# Side-chain swaps in a minibinder against complement C1q tumor necrosis factor-related protein 4-like

The target is complement C1q tumor necrosis factor-related protein 4-like, from Pteriomorphia.

Target sequence: MALEADKTEFNARQSKVSALEADMTKEKKILAFVAEVSNNIVNPANNVHIVFDHSILNIGNNYNSRNGVSVAPIPGLYHFAVEITALPQSTGHVLHVRIMKNNEPVAVTFMDGNTNLFLRGTASVVLQLNTGDDVWCKTESIWGSNIINGGSTLSTFSGFLIQAV

Starting minibinder sequence: SKTRAERLVSKLVLLHMAASAAGADPEALRKASEREIEEIAETGEREDAIREVRRQLRELSKMKEEWARAAQERLRILLRKVRQ

Here is the predicted structure of the unmutated complex.
């Protein structure tokens, strides 16, 4: 009957409106963090978690500065960056820093050389994450003596939600 | 300096707090929590996990929020699993 067809069409429109409203709500979420290393890390060991222990910004509370771990609360596209300032303390030096997604390496920066000047390493990545995925940083290959410099935003870890999906 | 198991237990709690604030799908949160519990168990760092679970349960017991209750339920499941 025409009356039942009209009711069906109305219900379909209401479902579409509801879906669009949910999508708009997802798009408006702001998740962003910036954390720094507070104090110099002298001669960090290989393959250890780097804890950016001072949260400068933590909108949405998806970063824990005590543990140095970001968690994705919702599915989406996220951006992450690590910026390390390092000071070599030996002739010849190697310092690698990784961004990790769960247990998978997803970005790396190298501060290798034979210099006694400050080095700056940066790595960034765009990731599609699901609820519960974590993102964190670790040292990897290290040789010689190195300082990861803290304070004054010299070494930072940051991330933000680009768009929920 | 915290071990991997301790960090993952703390992450499980953070996940519940952040997911609640963000309005995450309850089924997605449940699945993520179950996966995290399995990952913690796979570390083999049993004593470290138990110590951190107990610490988190003490802190969460002071809270009345729904997410805190959900996190406590997950932590008790984890505790039973790592004691086996």
């Amino acid at each position: 009957m025409a009356l039942e067809a009209d009711k069906t069409e109305f219900n379909a429109r209401q479902s579409k409106v509801s879906a669009l409203e949910a999508d708009m709500t997802k798009e408006k979420k702001i998740l962003a963090f910036v954390a720094e290393v507070s104090n110099n890390i002298v001669n960090p060991a290989n393959n250890v978690h780097i804890v950016f222990d001072h949260s400068i910004l933590n909108i949405g509370n998806n970063y824990n500065s005590r543990n140095g771990v970001s968690v994705a609360p919702i599915p989406g596209l996220y951006h992450f960056a690590v910026e390390i300032t390092a000071l070599p303390q030996s002739t010849g030096h190697v310092l690698h820093v990784r961004i990790m997604k769960n247990n998978e390496p997803v970005a790396v920066t190298f501060m290798d050389g034979n210099t006694n000047l400050f080095l700056r390493g940066t790595a960034s990545v765009v990731l599609q994450l699901n609820t519960g995925d974590d993102v964190w940083c670790k040292t990897e290959s290290i040789w010689g003596s190195n300082i990861i410099n803290g304070g004054s935003t010299l070494s930072t870890f940051s991330g933000f939600l680009i768009q929920a999906v | 300096s915290k071990t991997r198991a301790e960090r993952l237990v703390s992450k499980l709690v953070l996940l519940h707090m952040a997911a609640s604030a963000a309005g995450a799908d309850p089924e997605a949160l449940r699945k993520a929590s179950e996966r995290e519990i399995e990952e913690i168990a796979e570390t083999g760092e049993r004593e470290d996990a138990i110590r951190e679970v107990r610490r988190q349960l003490r802190e969460l017991s002071k809270m009345k929020e729904e997410w805190a209750r959900a996190a406590q339920e997950r932590l008790r499941i984890l505790l039973r699993k790592v004691r086996q």

Every structure and binding effect described here is computed, not measured.

## Arg7Trp/Ala18Leu

Swap in Arg7Trp/Ala18Leu, both on helix 1, and the design ends up a weaker predicted binder. In the starting binder, Arg7 rests against target His49 and hydrogen-bonds to the backbone of target Asn67, while Ala18 nestles against target Asn62 and Pro73.

The candidate cannot be placed reliably on the target. Lost hydrogen bonding or added bulk could be responsible, and the starting sequence remains the working design.

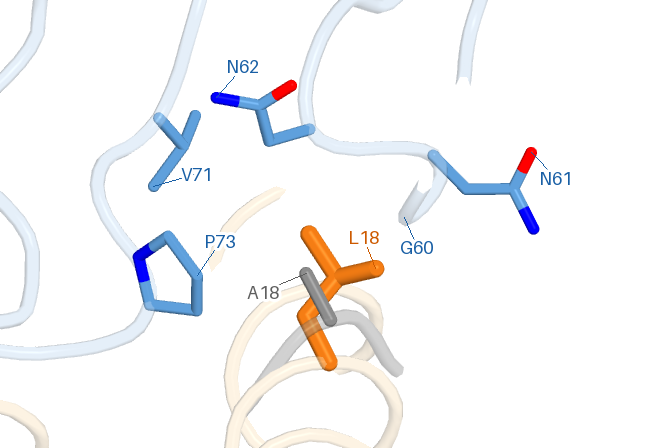
Ala18Leu beside target Asn62 and Pro73, with the old side chain in gray, the new one in orange and target residues in blue. In every panel, a dashed line is a polar contact in that particular model; the description keeps to bonds found in a majority of the models.

## Leu8Asn/Lys11Arg

Against the target, the Leu8Asn/Lys11Arg variant is predicted to perform far worse than the working design. On helix 1, Leu8 has no stable contact, but Lys11 lies against target Val71, forms a salt bridge with target Asp134 and hydrogen-bonds to the backbone of target Gly132.

No convincing complex emerges. Arginine keeps the charge, but its broad tip may not fit where lysine's does. Asparagine could also weaken the helix.

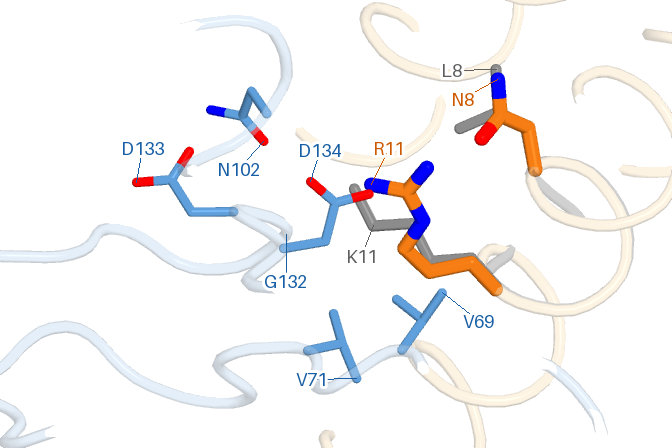
Leu8Asn/Lys11Arg overlaid on the earlier design's pose, near target Val71, Gly132 and Asp134.

## Glu36Ile

Following Glu36Ile on helix 2, predicted binding is greatly enhanced, and this candidate becomes the working design. Neither side chain holds a steady contact with the target. Elsewhere, binder Arg7 gains a hydrogen bond to target His49, and binder Ala28 settles against target Thr131. The effect appears indirect, since contacts at position 36 do not explain it.

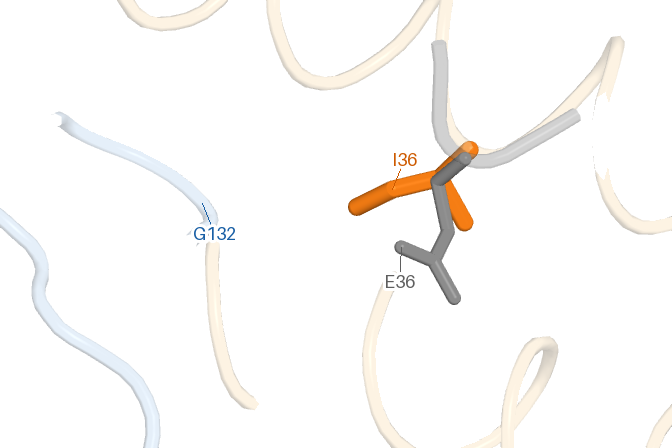
Glu36Ile, shown with target Gly132.

## Ala18Tyr

The summary for Ala18Tyr is a predicted setback. Tyrosine reaches target Asn61 and Val71 and hydrogen-bonds to the backbone of target Tyr63 and Asn64, but gives up alanine's contact with target Pro73.

Although binder Lys11 gains a hydrogen bond to target Asn102, binder Arg7 lets go of target His49 and binder Ser10 loses its bond to target Asn67. The large ring may be shifting the helix, so alanine stays.

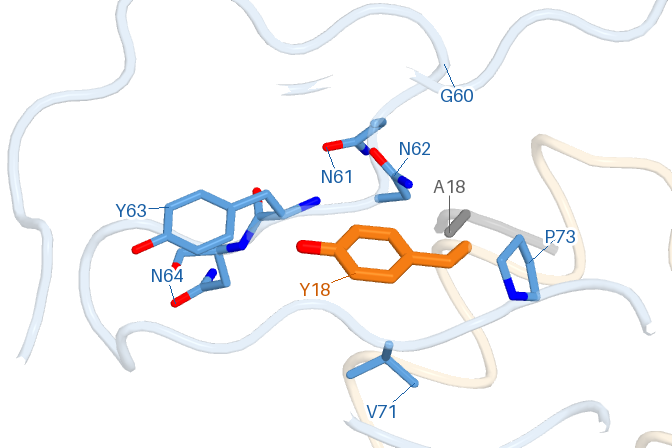
Ala18Tyr among target Asn61, Asn62, Tyr63, Asn64 and Val71.

## Leu14Glu/Met17Asp

Under Leu14Glu/Met17Asp, modelled binding is far worse. Leu14, on helix 1, normally fills a patch formed by target Asn62, Tyr63, Asn64 and Val71. Glutamate keeps only Asn64 of these, hydrogen-bonding to it and adding a salt bridge to target Arg66. One turn along, Asp17 only grazes target Asn61, where Met17 had rested.

A charge probably suits leucine's sheltered site poorly, though this pair cannot separate the swaps. Neither is kept.

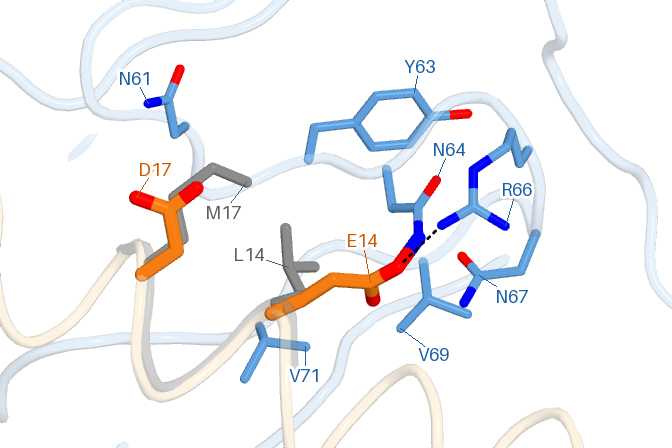
Leu14Glu/Met17Asp with target Asn61, Asn64, Arg66 and Val71.

## Leu15Lys/Leu29Gln

Swap in Leu15Lys/Leu29Gln and the binder is expected to end up much weaker. Leu15 on helix 1 covers target Val71 and Gly132, while Leu29 on helix 2 only brushes target Thr131. The candidate has no dependable binding position and is dropped. Polar replacements may remove hydrophobic packing at the interface, within the binder, or both.

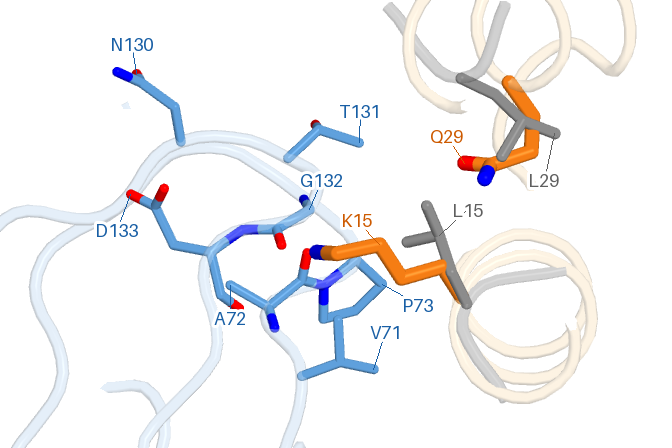
Leu15Lys/Leu29Gln overlaid on the earlier design's pose, near target Val71, Thr131 and Gly132.

## Lys11Glu

The Lys11Glu variant performs far worse against the target than the working design in the predictions, and its placement is uncertain. Glutamate puts a negative charge where lysine paired with target Asp134, and it cannot donate a hydrogen bond to the backbone of target Gly132. Attraction probably turns into repulsion, and lysine is retained.

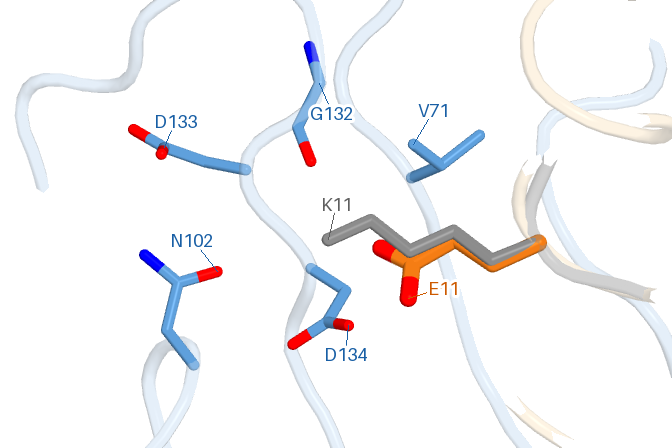
Lys11Glu overlaid on the earlier design's pose, beside target Gly132 and Asp134.

## Ala22Lys

Following Ala22Lys on helix 1, computed binding is sharply reduced. The backbone hydrogen bond to target Lys29 survives, but lysine trades alanine's contact with target Pro73 for target Leu31 and a hydrogen bond to the backbone of target Ile30. Binder Arg7 also loses target His49. A methyl group against the proline may seat the helix better, and Ala22 stays.

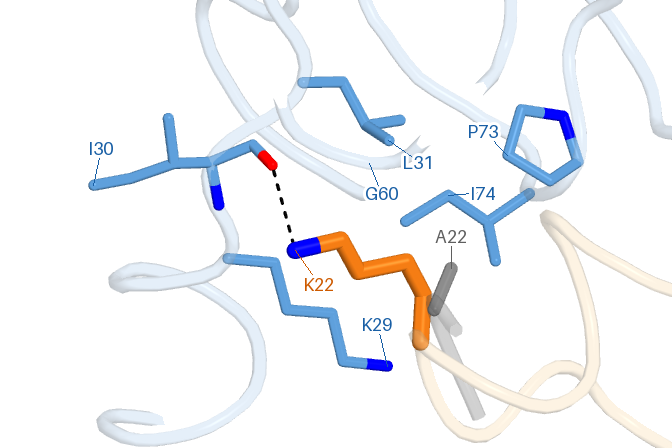
Ala22Lys with target Lys29, Ile30, Leu31 and Pro73.

## Lys11His/Ala22Tyr

For Lys11His/Ala22Tyr, the prediction amounts to a large setback, with no trustworthy bound structure. Histidine is shorter than lysine and mostly uncharged, so it is unlikely to preserve the salt bridge to target Asp134. Tyrosine may crowd the spot alanine occupies by target Pro73. Either could explain the result, and both are discarded.

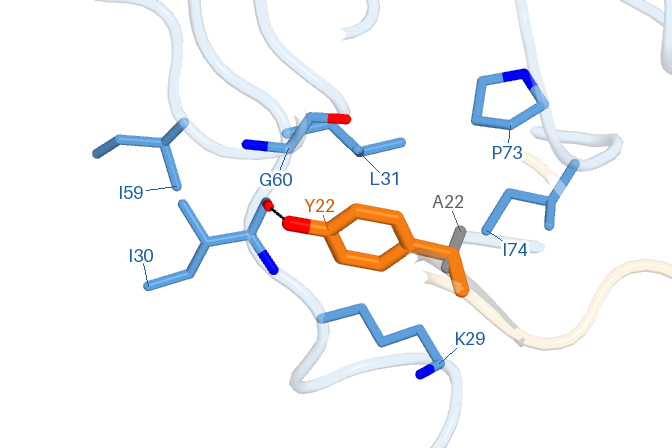
The Ala22Tyr swap near target Lys29, Pro73 and Ile74.

## Lys2Ile

Under Lys2Ile, predicted binding is better, and the swap joins Glu36Ile in the working design. In the binder's N-terminal loop, lysine lay against target Asn67, whereas isoleucine leans on target His49, whose ring can accommodate a nonpolar neighbour.

Binder Arg7 exchanges its hydrogen bond to that histidine for one to target Asn103, plus contact with target Val69 and a salt bridge to target Asp134. This rearrangement may supply part of the benefit.

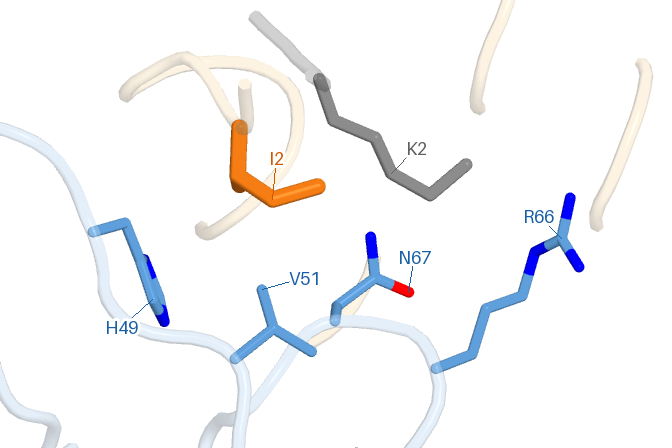
Lys2Ile with target His49, Val51, Arg66 and Asn67.

## Leu14Gln

Swap in Leu14Gln and the candidate is predicted to bind about as well as the working design. Glutamine covers less of leucine's patch but still touches target Asn64 and Val71, and it hydrogen-bonds to target Asn67 and the backbone of target Asn62 and Val69.

Binder Arg7 meanwhile loses its links to target Asn103, Asp134 and Trp136. Gains and losses seem to cancel, and Leu14 remains.

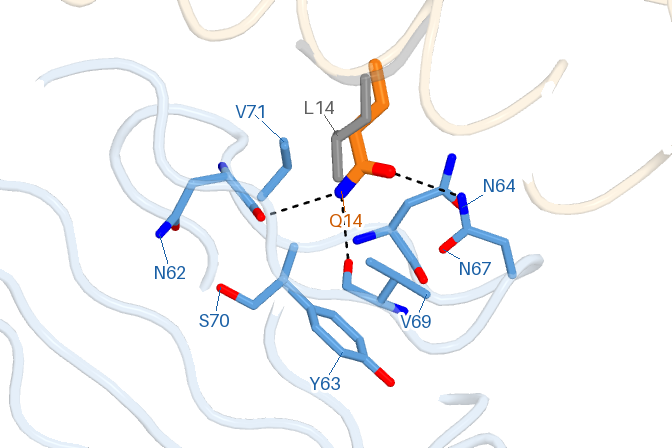
Leu14Gln among target Asn62, Asn64, Asn67, Val69 and Val71.

## Ile2Lys/Ala24Glu

Against the target, the Ile2Lys/Ala24Glu variant is expected to perform far worse than the working design. The restored lysine leaves target His49 and sits against the like-charged target Arg66, while binder Arg7 loses its bonds to target Asn103 and Asp134.

In the loop after helix 1, Ala24 hardly reached the target, whereas glutamate meets target Ile74 and hydrogen-bonds to target Thr131. Undoing Lys2Ile probably contributes, but the glutamate's share is unknown. The pair is set aside.

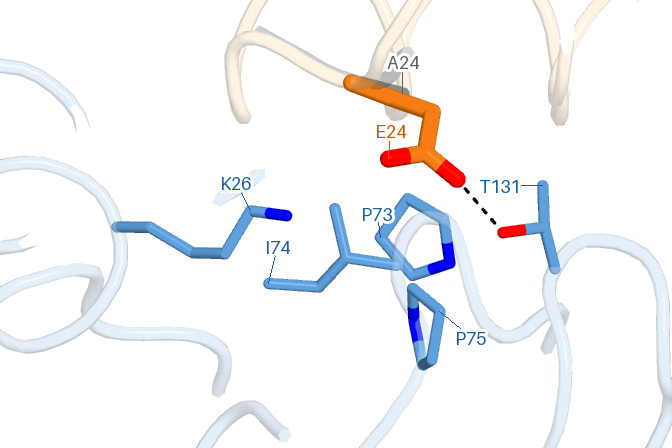
The Ala24Glu swap beside target Pro73, Ile74 and Thr131.

## Ser10Trp

Following Ser10Trp on helix 1, modelled binding falls steeply. Serine's small hydroxyl hydrogen-bonds to target Asn64 and Asn67, while tryptophan merely rests against the latter. Binder Lys11 also loses target Val71, and binder Glu39 its bond to target Asn103. The ring is probably too bulky for this polar spot, so serine stays.

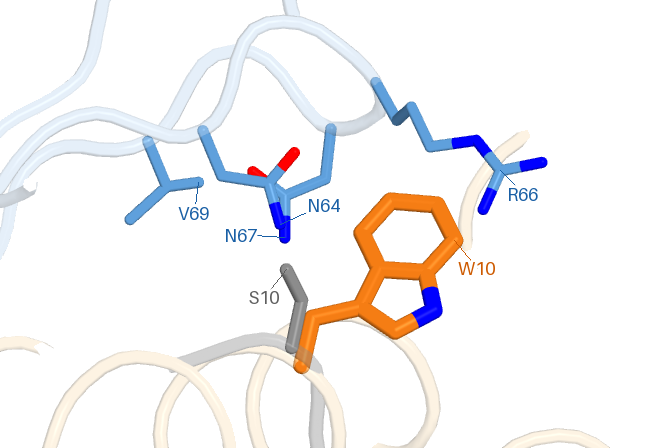
Ser10Trp with target Asn64, Arg66 and Asn67.

## Leu8Phe/Leu29Arg

In summary, Leu8Phe/Leu29Arg is a major predicted setback and is not kept. Before and after, binder position 8 only skims target Asp134, and position 29 target Thr131. Binder Leu15 slips off target Gly132 and binder Glu39 loses its bond to target Asn103, but the swapped residues' own contacts do not explain the drop.

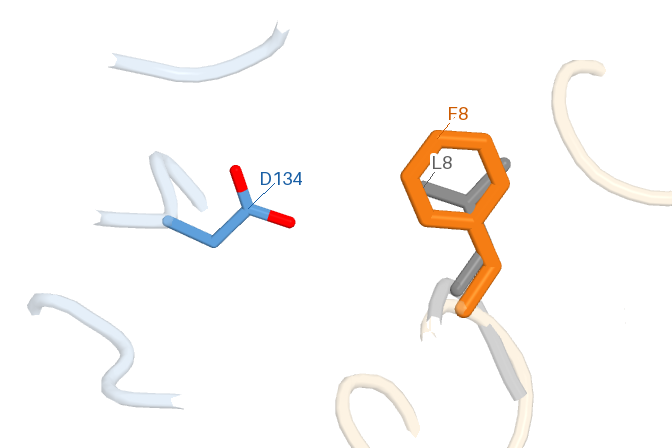
The Leu8Phe swap, shown with target Asp134.

## Leu14Tyr

Under Leu14Tyr, computed binding is worse. Tyrosine hydrogen-bonds to the backbone of target Asn61 and Tyr63 but abandons leucine's contacts with target Asn62, Val69, Ser70 and Val71. Binder Arg7 also loses target His49, Val69 and Asn103. Since the similarly sized glutamine can stand in for leucine, the ring's size and shape are the likely problem. Leucine is kept.

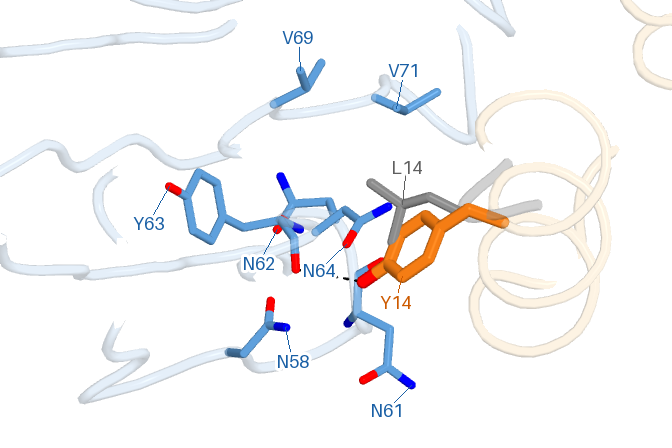
Leu14Tyr among target Asn61, Tyr63, Asn64 and Val71.

## Glu6Ile/Met17Asp

Swap in Glu6Ile/Met17Asp and the result is a stronger predicted binder, so both helix 1 swaps enter the working design. Position 6 makes only glancing contact with target Asn67 either way. Asp17 keeps methionine's contact with target Asn61 and adds a hydrogen bond to it, a natural role for a carboxylate. Binder Glu52 also gains a hydrogen bond to target Asn67.

Neither swap can take sole credit, but Met17Asp is evidently acceptable here, which points toward Leu14Glu as the trouble in the earlier pairing.

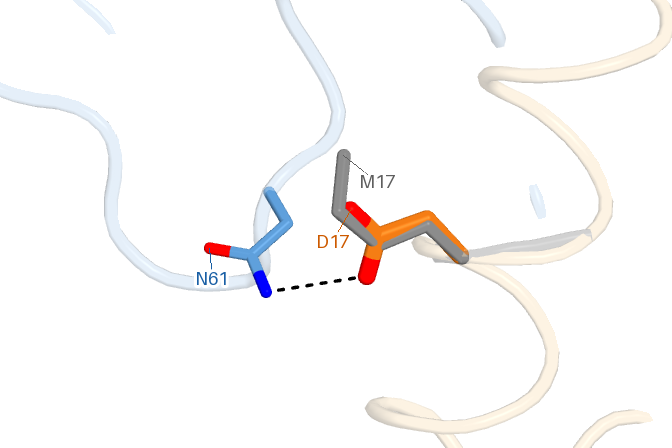
The Met17Asp swap beside target Asn61.

## Leu15Trp

The Leu15Trp variant is predicted to perform far worse against the target than the working design. Leucine fits against target Val71 and Gly132, whereas with tryptophan no reliable arrangement is found. The space may be too tight for an indole ring, and Leu15 stays.

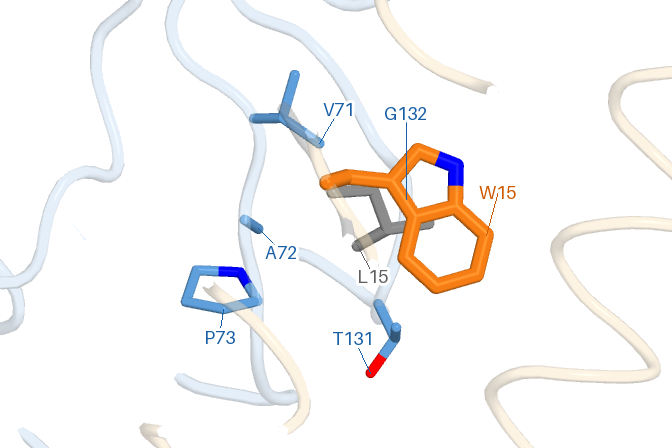
Leu15Trp with target Val71, Pro73 and Gly132.

## Ala18Gln

Following Ala18Gln, predicted binding is greatly reduced. Glutamine retains alanine's contacts with target Asn62 and Pro73 and hydrogen-bonds to the backbone of target Asn61 and Val71. However, binder Ile2 loses target His49, and binder Arg7 loses its bond to target Asn103 and its packing against target Asp134. As with tyrosine, a bigger side chain seems to gain local contacts at the expense of distant ones, and alanine remains.

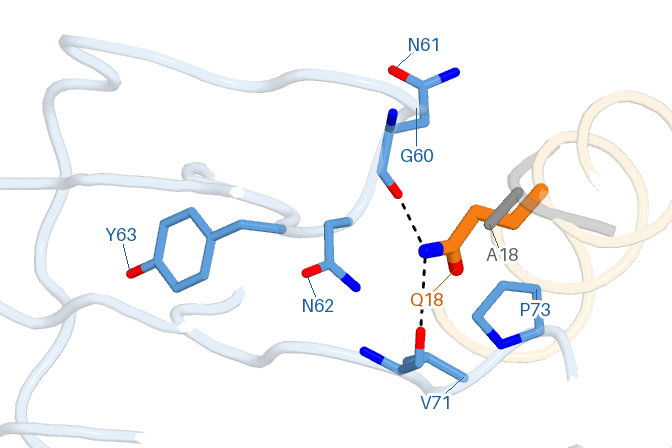
Ala18Gln among target Asn61, Asn62, Val71 and Pro73.

## What this target wants from a binder

The best design in the series carries Lys2Ile/Glu6Ile/Met17Asp/Glu36Ile. It is predicted to bind far better than the start, with a confidently modelled interface.

Final sequence: SITRAIRLVSKLVLLHDAASAAGADPEALRKASERIIEEIAETGEREDAIREVRRQLRELSKMKEEWARAAQERLRILLRKVRQ

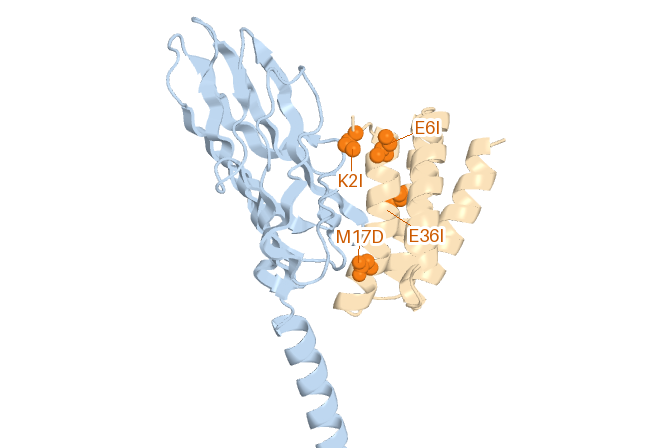
The whole final complex, with the target in pale blue, the binder in pale orange and side chains that differ from the start as orange spheres.

The predictions favor an interface carried by binder helix 1. It offers positive Arg7 and Lys11 to target Asp134, a small hydrogen-bonding Ser10 to target Asn64 and Asn67, and medium-sized Leu14 and Leu15 to the surface around target Val71. Neutral glutamine serves about equally at position 14. Binder positions 18 and 22 do best as alanine against target Pro73.

At the edges, the predictions favor isoleucine at binder position 2, beside target His49, and at position 36, which has no steady target contact. Binder Asp17, bonded to target Asn61, is favored together with Ile6.

The changes they disfavor are a negative charge at binder position 11 and probably 14, large rings at 10, 14 and 15, and longer side chains at 18 and 22. Extra hydrogen bonds at one position often come with losses elsewhere, so judge each swap by how the whole helix sits.